# Designing a minibinder against a Nostoc retron HNH endonuclease

The binder covers a surface built largely from loops, with parts of two helices and a short stretch of strand alongside. This surface belongs to a putative HNH endonuclease from a Nostoc retron system, and the sequence shown may be one domain of it. The binder is a helical protein of 84 residues. All structures and binding changes here are computed predictions, unconfirmed by measurement.

Target sequence: MKYIKKSQEPEKFTNWKALENDDWKPNWDDNFQTPEKPVVHDALLKEQGYICCYCGMRITKETSHIEHLKPRSTYPNLALEYTNLIASCQGESEEPPTVPVHCGHKKKYWYDENLMVSPLEINCADFFKYPASGEIQPTDNPSKKAVAETTIKKLALDIDKLQKMRRVA

Starting binder: QRPTAYEEMLRAMKEQGMSAEAIAEYKYVNADIPYDPDETEAERRRHLERFARNLEFQLRREGWSERDREAMRALLAEVRAALA

Here is the predicted structure of the unmutated complex.
């Protein structure tokens, strides 16, 4: 998991949200589509260096989705907040999956401010170790270990697919 | 076992003869919906409501062929009937 420094949101996204009036409200499900969604998606990919916010594998617009760090089901007021938007790989979510689902699609509606390592925290990389085997392991630091373990489990970051990919990289 | 609402929509789009471009747009817009074979009735209904709104939005958008628009109208009617 690599730290993501958030950039300023695209002006097109800001202007689109500002169109709000008594008859029309910007809404993730109803009207956040082409052309504004691809603009935001491209901006997220650029600021992440074209890697998944969780597993760090290479992604494109076609192989990823816009992820809510804090899920819309629990944080509806953050649904269009750029600082809550990140890009995640599809995590084998195509039907039917041939390997375990991982990253954003494994996470689904889960978020815990105390037990989730956030890729938006500057020190997020300190929670994990990456031995030459391609494994991901929690840090030995006792104060961080439980948070790291929970994050690995909830995102399925330790599955064989991702271990093999890390060995090649 | 039971197809999800997303899977049924993709099948129906193909049956209506929608263009590859229209199907790709649907997949892109809904890329945040995870595959879940244990989709509940409440989740299924929320997805169908979202798909109806997606179709309404796409019908207002310029650039689709009349063939694609006719398919979108037919799908919207099917989704609305399923929500009734």

Each variant is made from the current lead, the best design so far, and compared with it. Residues are the binder's unless identified as the target's.

## The central loop and helix 3

Problem: After the A31E and R61K edits, is binding predicted to go down?

Solution: Yes, sharply, and no reliable pose emerges. In the lead, the backbone of loop residue Ala31 hydrogen-bonds to target Gln90 and His105, while Arg61 rests on target Thr34. A large, charged glutamate may not fit at 31, but without a pose neither edit can be singled out.

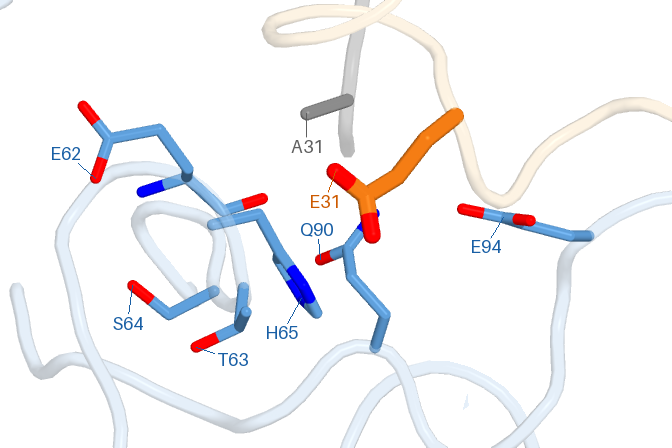
A31E laid onto the earlier design's pose near target His65 and Gln90, with the old side chain gray, the new one orange and target residues blue. The close-ups each come from a single predicted structure, whose polar contacts are dashed; the discussion ignores those that don't recur across predictions.

Problem: Is the Y35F, R50K variant predicted to improve on the current lead?

Solution: No, it is a step backward. Loop residue Tyr35 lies against target Ser93, Glu95, Pro96 and Pro97, whereas phenylalanine, lacking the hydroxyl, meets target Pro100 instead. On helix 3, Lys50 loses arginine's salt bridge to target Asp29 yet stays near the positive target Lys37, plausibly a poor trade.

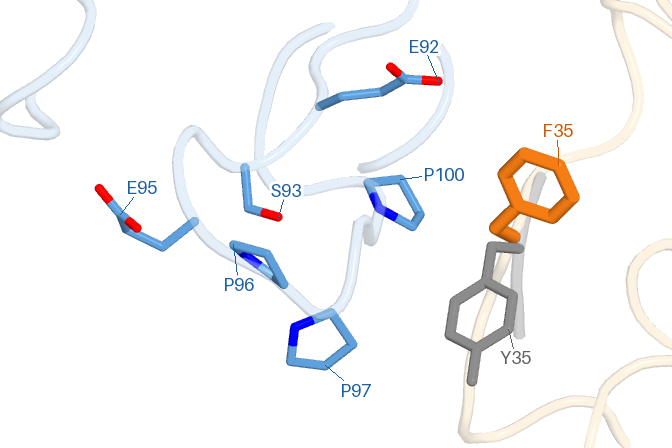
Y35F with target Ser93, Glu95, Pro96, Pro97 and Pro100.

Problem: Does the R53M, E78Q variant enhance predicted binding?

Solution: Yes, it does. Met53 on helix 3 gives up a salt bridge to target Asp30 but packs against both target Asp29 and Asp30, and Arg60 takes over the bridge. Position 78 on helix 4 has no lasting target contact before or after, though an indirect effect is possible. Both edits carry forward into the new lead.

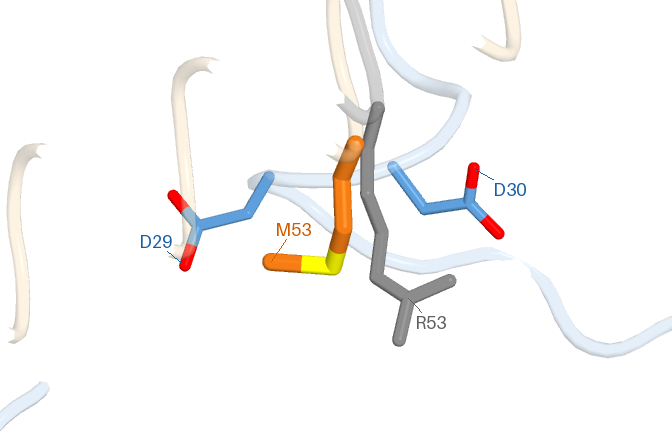
R53M with target Asp29 and Asp30.

Problem: With R50N and R61L, does predicted binding fall?

Solution: Yes, steeply, and the binder docks differently. Asn50 hydrogen-bonds to target Lys2, and Leu61, replacing an arginine that only grazes target Thr34, lies against target Met57 and Arg166. Losing the Arg50 salt bridge to target Asp29 may remove an anchor for the original pose.

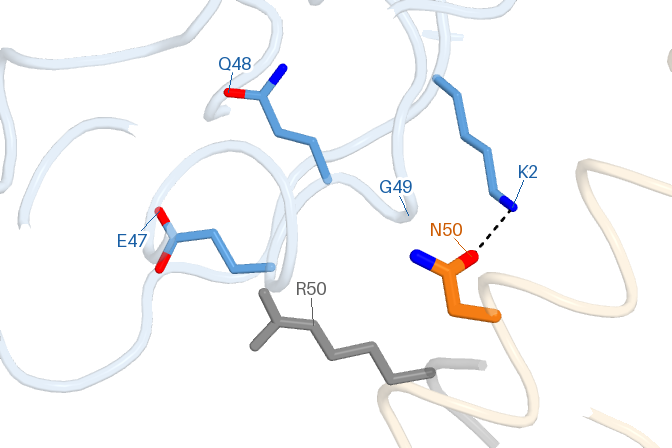
R50N with target Lys2, Glu47, Gln48 and Gly49, the old binder laid onto the new pose.

## Helices 2 and 3 and their neighbors

Problem: Is the Y28H, F57I variant expected to beat the current lead?

Solution: No, they are roughly equal. His28 on helix 2 retains tyrosine's hydrogen bond to target His41 and its packing on target Pro38 and Lys61, though it no longer reaches target Lys37. Ile57 on helix 3 covers target Asn31 and Gln33 as phenylalanine does. Both replacements seem to preserve the essential contacts, and the lead stays.

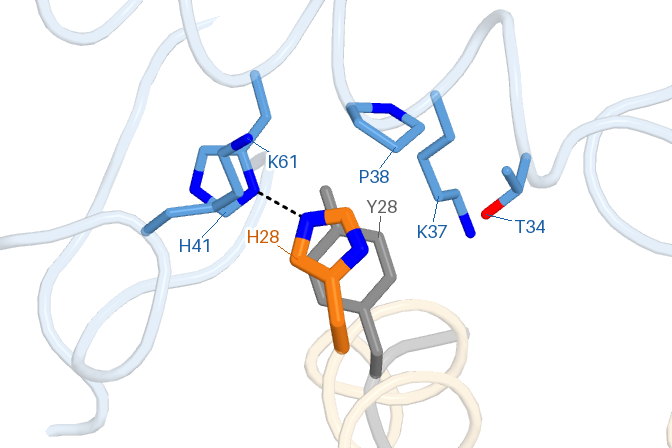
Y28H with target Lys37, Pro38, His41 and Lys61.

Problem: Does the R50N, R60N variant strengthen predicted binding?

Solution: No, it greatly reduces it, and the pose shifts. Both helix 3 salt bridges disappear: Asn50 hardly reaches target Asp29, and Asn60 leaves target Asp30. Short, neutral side chains probably cannot hold this acidic pair.

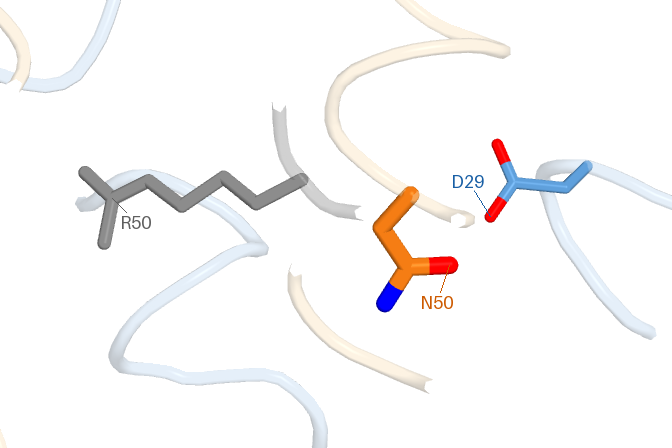
R50N with target Asp29, the old binder laid onto the new pose.

Problem: After V29L and D36I, is binding expected to drop?

Solution: Yes, it drops. Leu29 on helix 2 keeps valine's packing on target Gln33 and its backbone hydrogen bond to target Lys37. In the loop, Ile36 touches target Lys108 but cannot form aspartate's salt bridge, and Glu43 loses its bridge to that lysine too. Leaving the charge unpartnered is one likely cost.

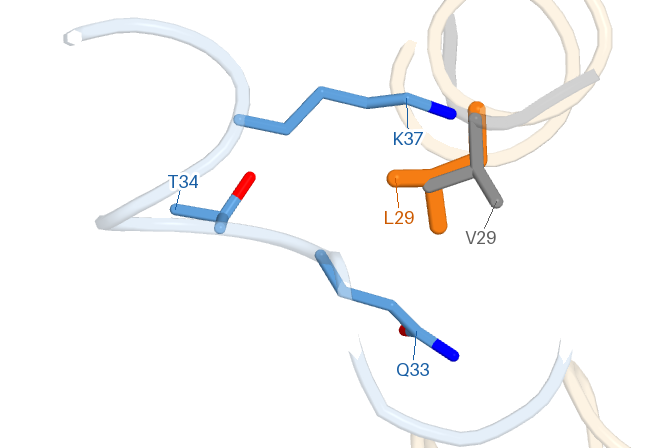
V29L with target Gln33, Thr34 and Lys37.

Problem: Is the Y28N, R50K variant a predicted improvement on the current lead?

Solution: No, it is a large step backward. Asn28 only brushes target Lys61 and Glu62, abandoning the ring's packing and its hydrogen bond to target His41. Here Lys50 does keep the salt bridge to target Asp29. That points toward the missing ring, although lysine at 50 also appears in an earlier setback.

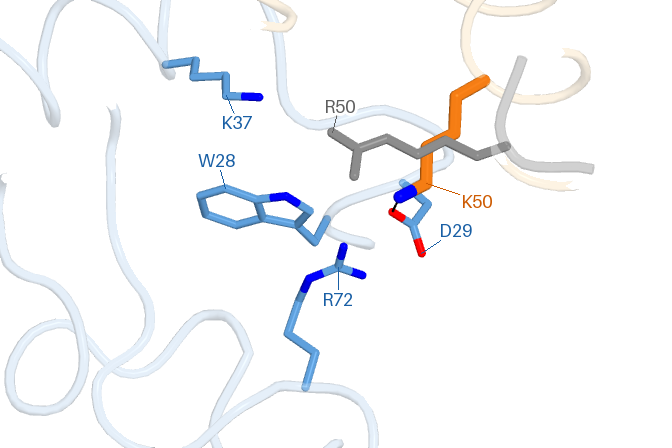
R50K with target Trp28, Asp29, Lys37 and Arg72.

Problem: Does the E25M, R60A variant enhance modelled binding?

Solution: No, it is essentially unaltered, and the lead stays. Met25 on helix 2 loses glutamate's hydrogen bond to target Thr34, and Ala60 loses the salt bridge to target Asp30. Both contacts appear dispensable here, which suggests that position 50 matters more in the R50N, R60N result.

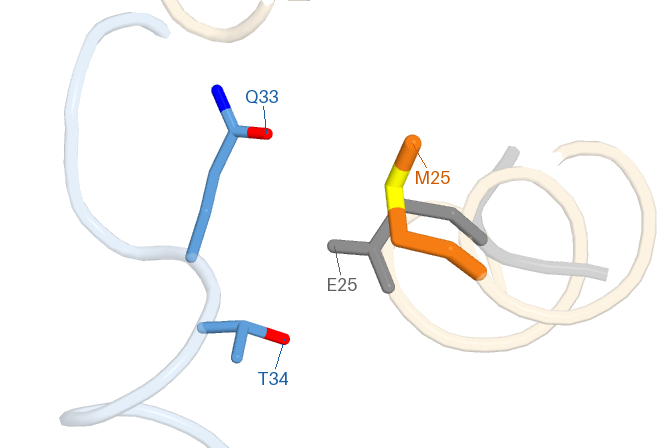
E25M with target Gln33 and Thr34.

Problem: Do Y6N and F57L lower predicted binding?

Solution: No, it stays about level, and the lead is kept. Asn6 on helix 1 largely gives up tyrosine's contact with target Glu95. Leu57 still packs on target Asn31 and Gln33, so this site seems content with a sizable nonpolar side chain, aromatic or not.

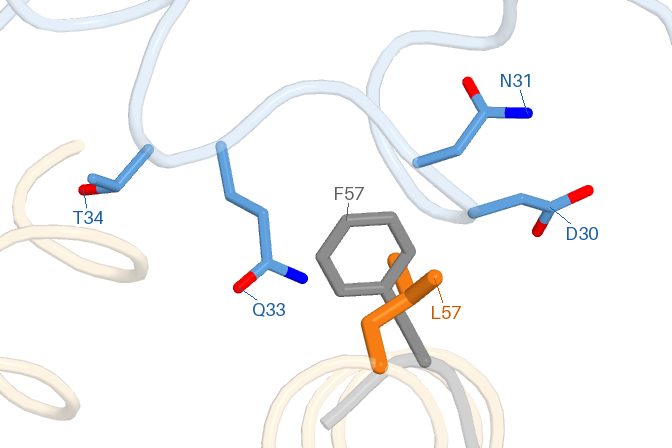
F57L with target Asp30, Asn31, Gln33 and Thr34.

## Around the central loop and target residues 29 to 37

Problem: Is the D32Q, F57H variant predicted to outperform the current lead?

Solution: No, it falls far behind. Gln32 in the loop keeps aspartate's contact with target His65 and adds a hydrogen bond to the backbone of target Ile66. His57 bonds to the backbone of target Thr34 but leaves target Asn31. Meanwhile, the backbone bonds from Val29 to target Lys37 and from Ala31 to target His105 vanish. The new bonds may come at the price of a well-seated backbone.

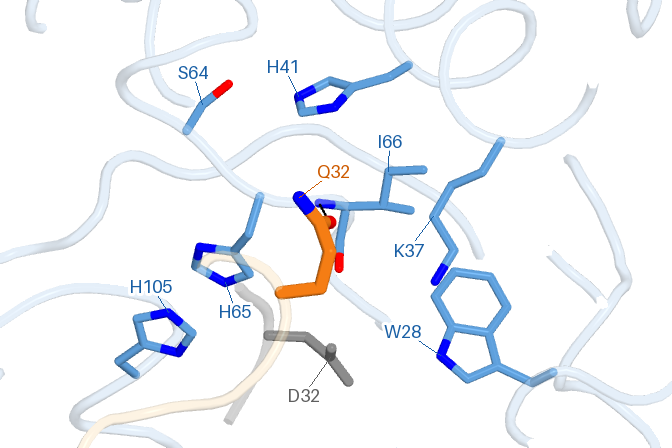
D32Q with target Trp28, Lys37, His65, Ile66 and His105.

Problem: Does the E25R, M53V variant improve predicted binding?

Solution: No, it reduces it severely, leaving no dependable pose. Arg25 reverses the charge of a residue that bonds to target Thr34, near target Lys37. Valine is shorter than the methionine lying across target Asp29 and Asp30, and suits a helix less well. Either edit could be responsible.

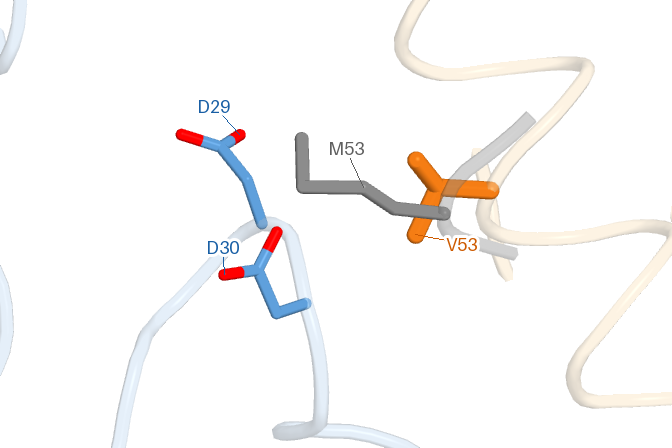
M53V with target Asp29 and Asp30.

Problem: After A31S and Y35K, does predicted binding go down?

Solution: No, it holds roughly level, and the lead stays. The small Ser31 keeps the backbone hydrogen bonds to target Gln90 and His105. Lys35 trades tyrosine's packing on target Glu95, Pro96 and Pro97 for a salt bridge to target Glu92, which may compensate.

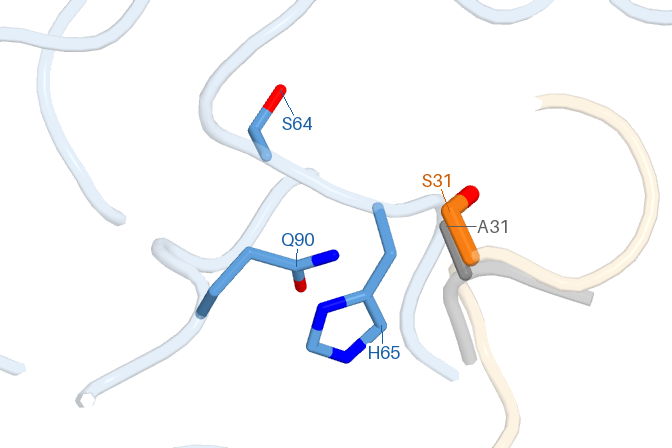
A31S with target Ser64, His65 and Gln90.

Problem: Is the M53R, N54Q variant a predicted advance on the current lead?

Solution: Yes, an improvement. Where methionine only packs, the restored Arg53 forms salt bridges to both target Asp29 and Asp30. Gln54 keeps asparagine's hydrogen bond to the backbone of target Asp29, and Asp32 gains a salt bridge to target Arg72. The longer glutamine may let arginine sit better than at the start, but the edits are not tested apart. Both carry forward into the new lead.

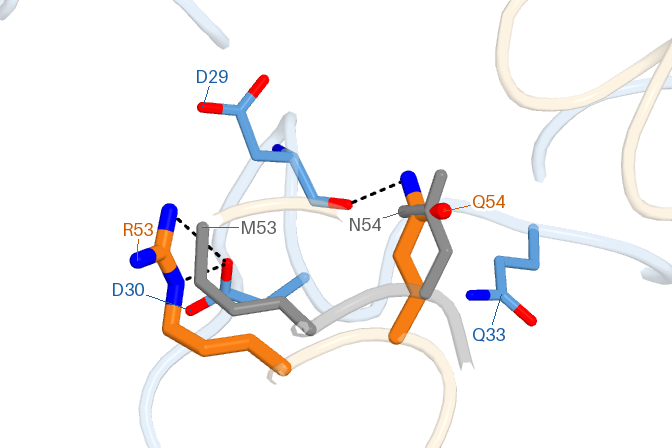
M53R and N54Q with target Asp29, Asp30 and Gln33.

Problem: Does the P34Y, R53G variant enhance predicted binding?

Solution: No, it reduces it. Tyr34 in the loop packs on target His105 and Lys108 as proline does. Gly53 loses both salt bridges and scarcely meets target Asp30. That loss is a plausible cause, and both edits may also make the backbone more flexible.

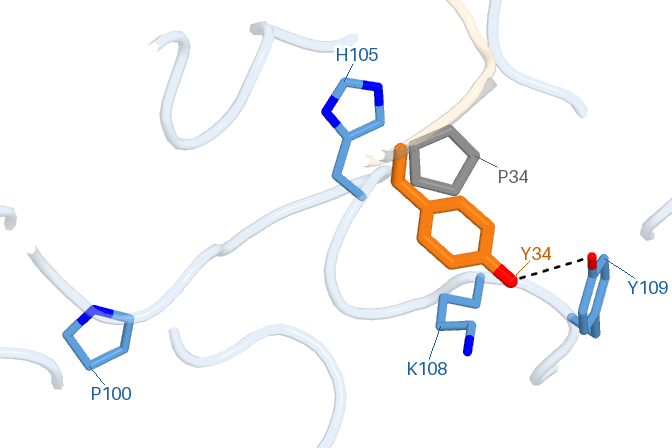
P34Y with target Pro100, His105, Lys108 and Tyr109.

Problem: With V29L and E43D, is binding predicted to weaken?

Solution: Yes, it weakens. On helix 3, the shorter Asp43 loses glutamate's salt bridge to target Lys108 and hydrogen bond to target Tyr109. Leu29 again keeps valine's contacts, but Asp32 loses its bridge to target Arg72. Both V29L variants also disturb the pairing with target Lys108, so leucine's own effect is unclear.

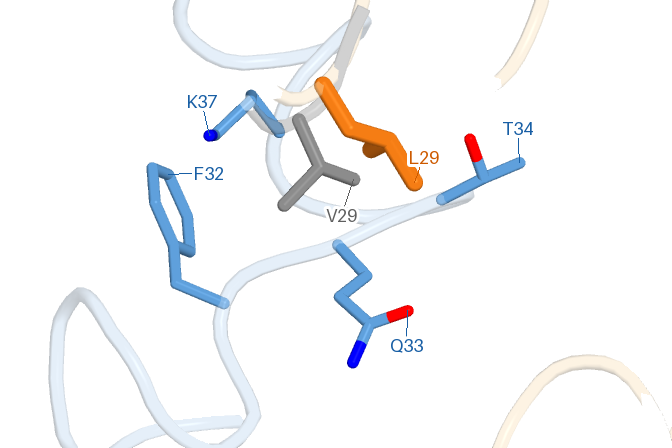
V29L with target Phe32, Gln33, Thr34 and Lys37.

Problem: Is the E25L, V29A variant expected to improve on the current lead?

Solution: No, it is a step backward. Leu25 cannot make glutamate's hydrogen bonds to target Thr34. Ala29 keeps the backbone bond to target Lys37 but no longer packs on target Gln33. Since methionine at 25 is tolerated in an earlier lead, the lost valine packing may matter more.

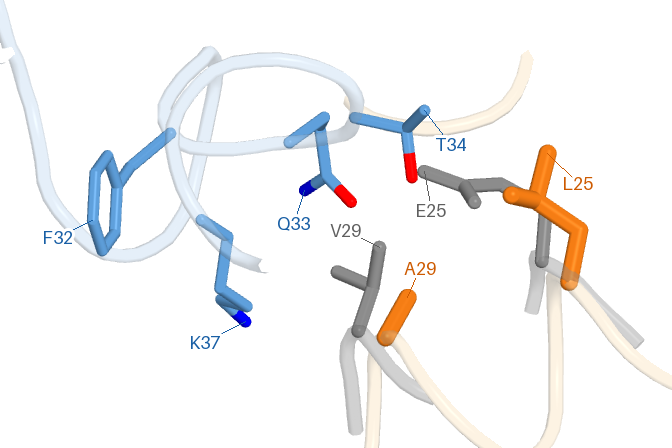
V29A and E25L with target Phe32, Gln33, Thr34 and Lys37.

## The whole interface

The best design overall is the lead produced by M53R and N54Q. With Arg53 restored, it differs from the start only by N54Q and E78Q, yet it is predicted to bind far better, with a confidently modelled interface.

Final binder: QRPTAYEEMLRAMKEQGMSAEAIAEYKYVNADIPYDPDETEAERRRHLERFARQLEFQLRREGWSERDREAMRALLAQVRAALA

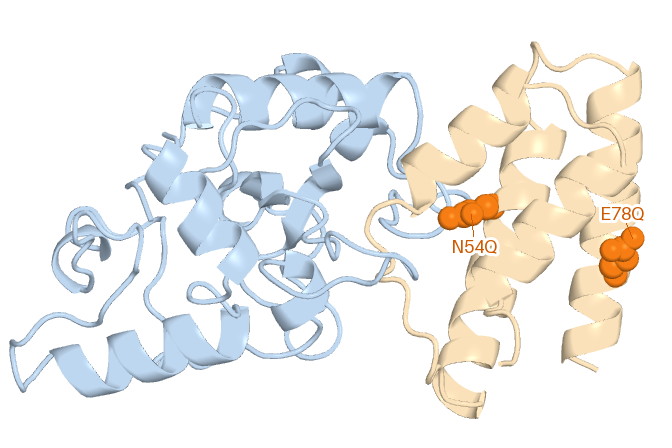
The final complex, with the target pale blue, the binder pale orange and side chains that differ from the start as orange spheres.

## What this target wants from a binder

Every variant pairs two edits, so these preferences are inferences. The predictions favor long, positive side chains facing target Asp29 and Asp30: Arg50, and Arg53 alongside Gln54, though methionine also serves at 53. They favor acidic partners for target Lys108, namely Asp36 and the longer Glu43, with Asp32 near target Arg72.

For packing, they favor a ring at 28 that can hydrogen-bond to target His41, valine at 29 against target Gln33, and phenylalanine, leucine or isoleucine at 57. A small residue at 31 suits the backbone's approach to target His105. Positions 6 and 60 look more forgiving, and 35 accepts tyrosine or lysine.

The predictions argue against replacing Arg50, shrinking 53 to valine or glycine, removing the ring at 28, and stripping target Lys108 of its partners. Glutamate at 31 and arginine at 25 also call for caution, as each appears in a variant with no reliable pose.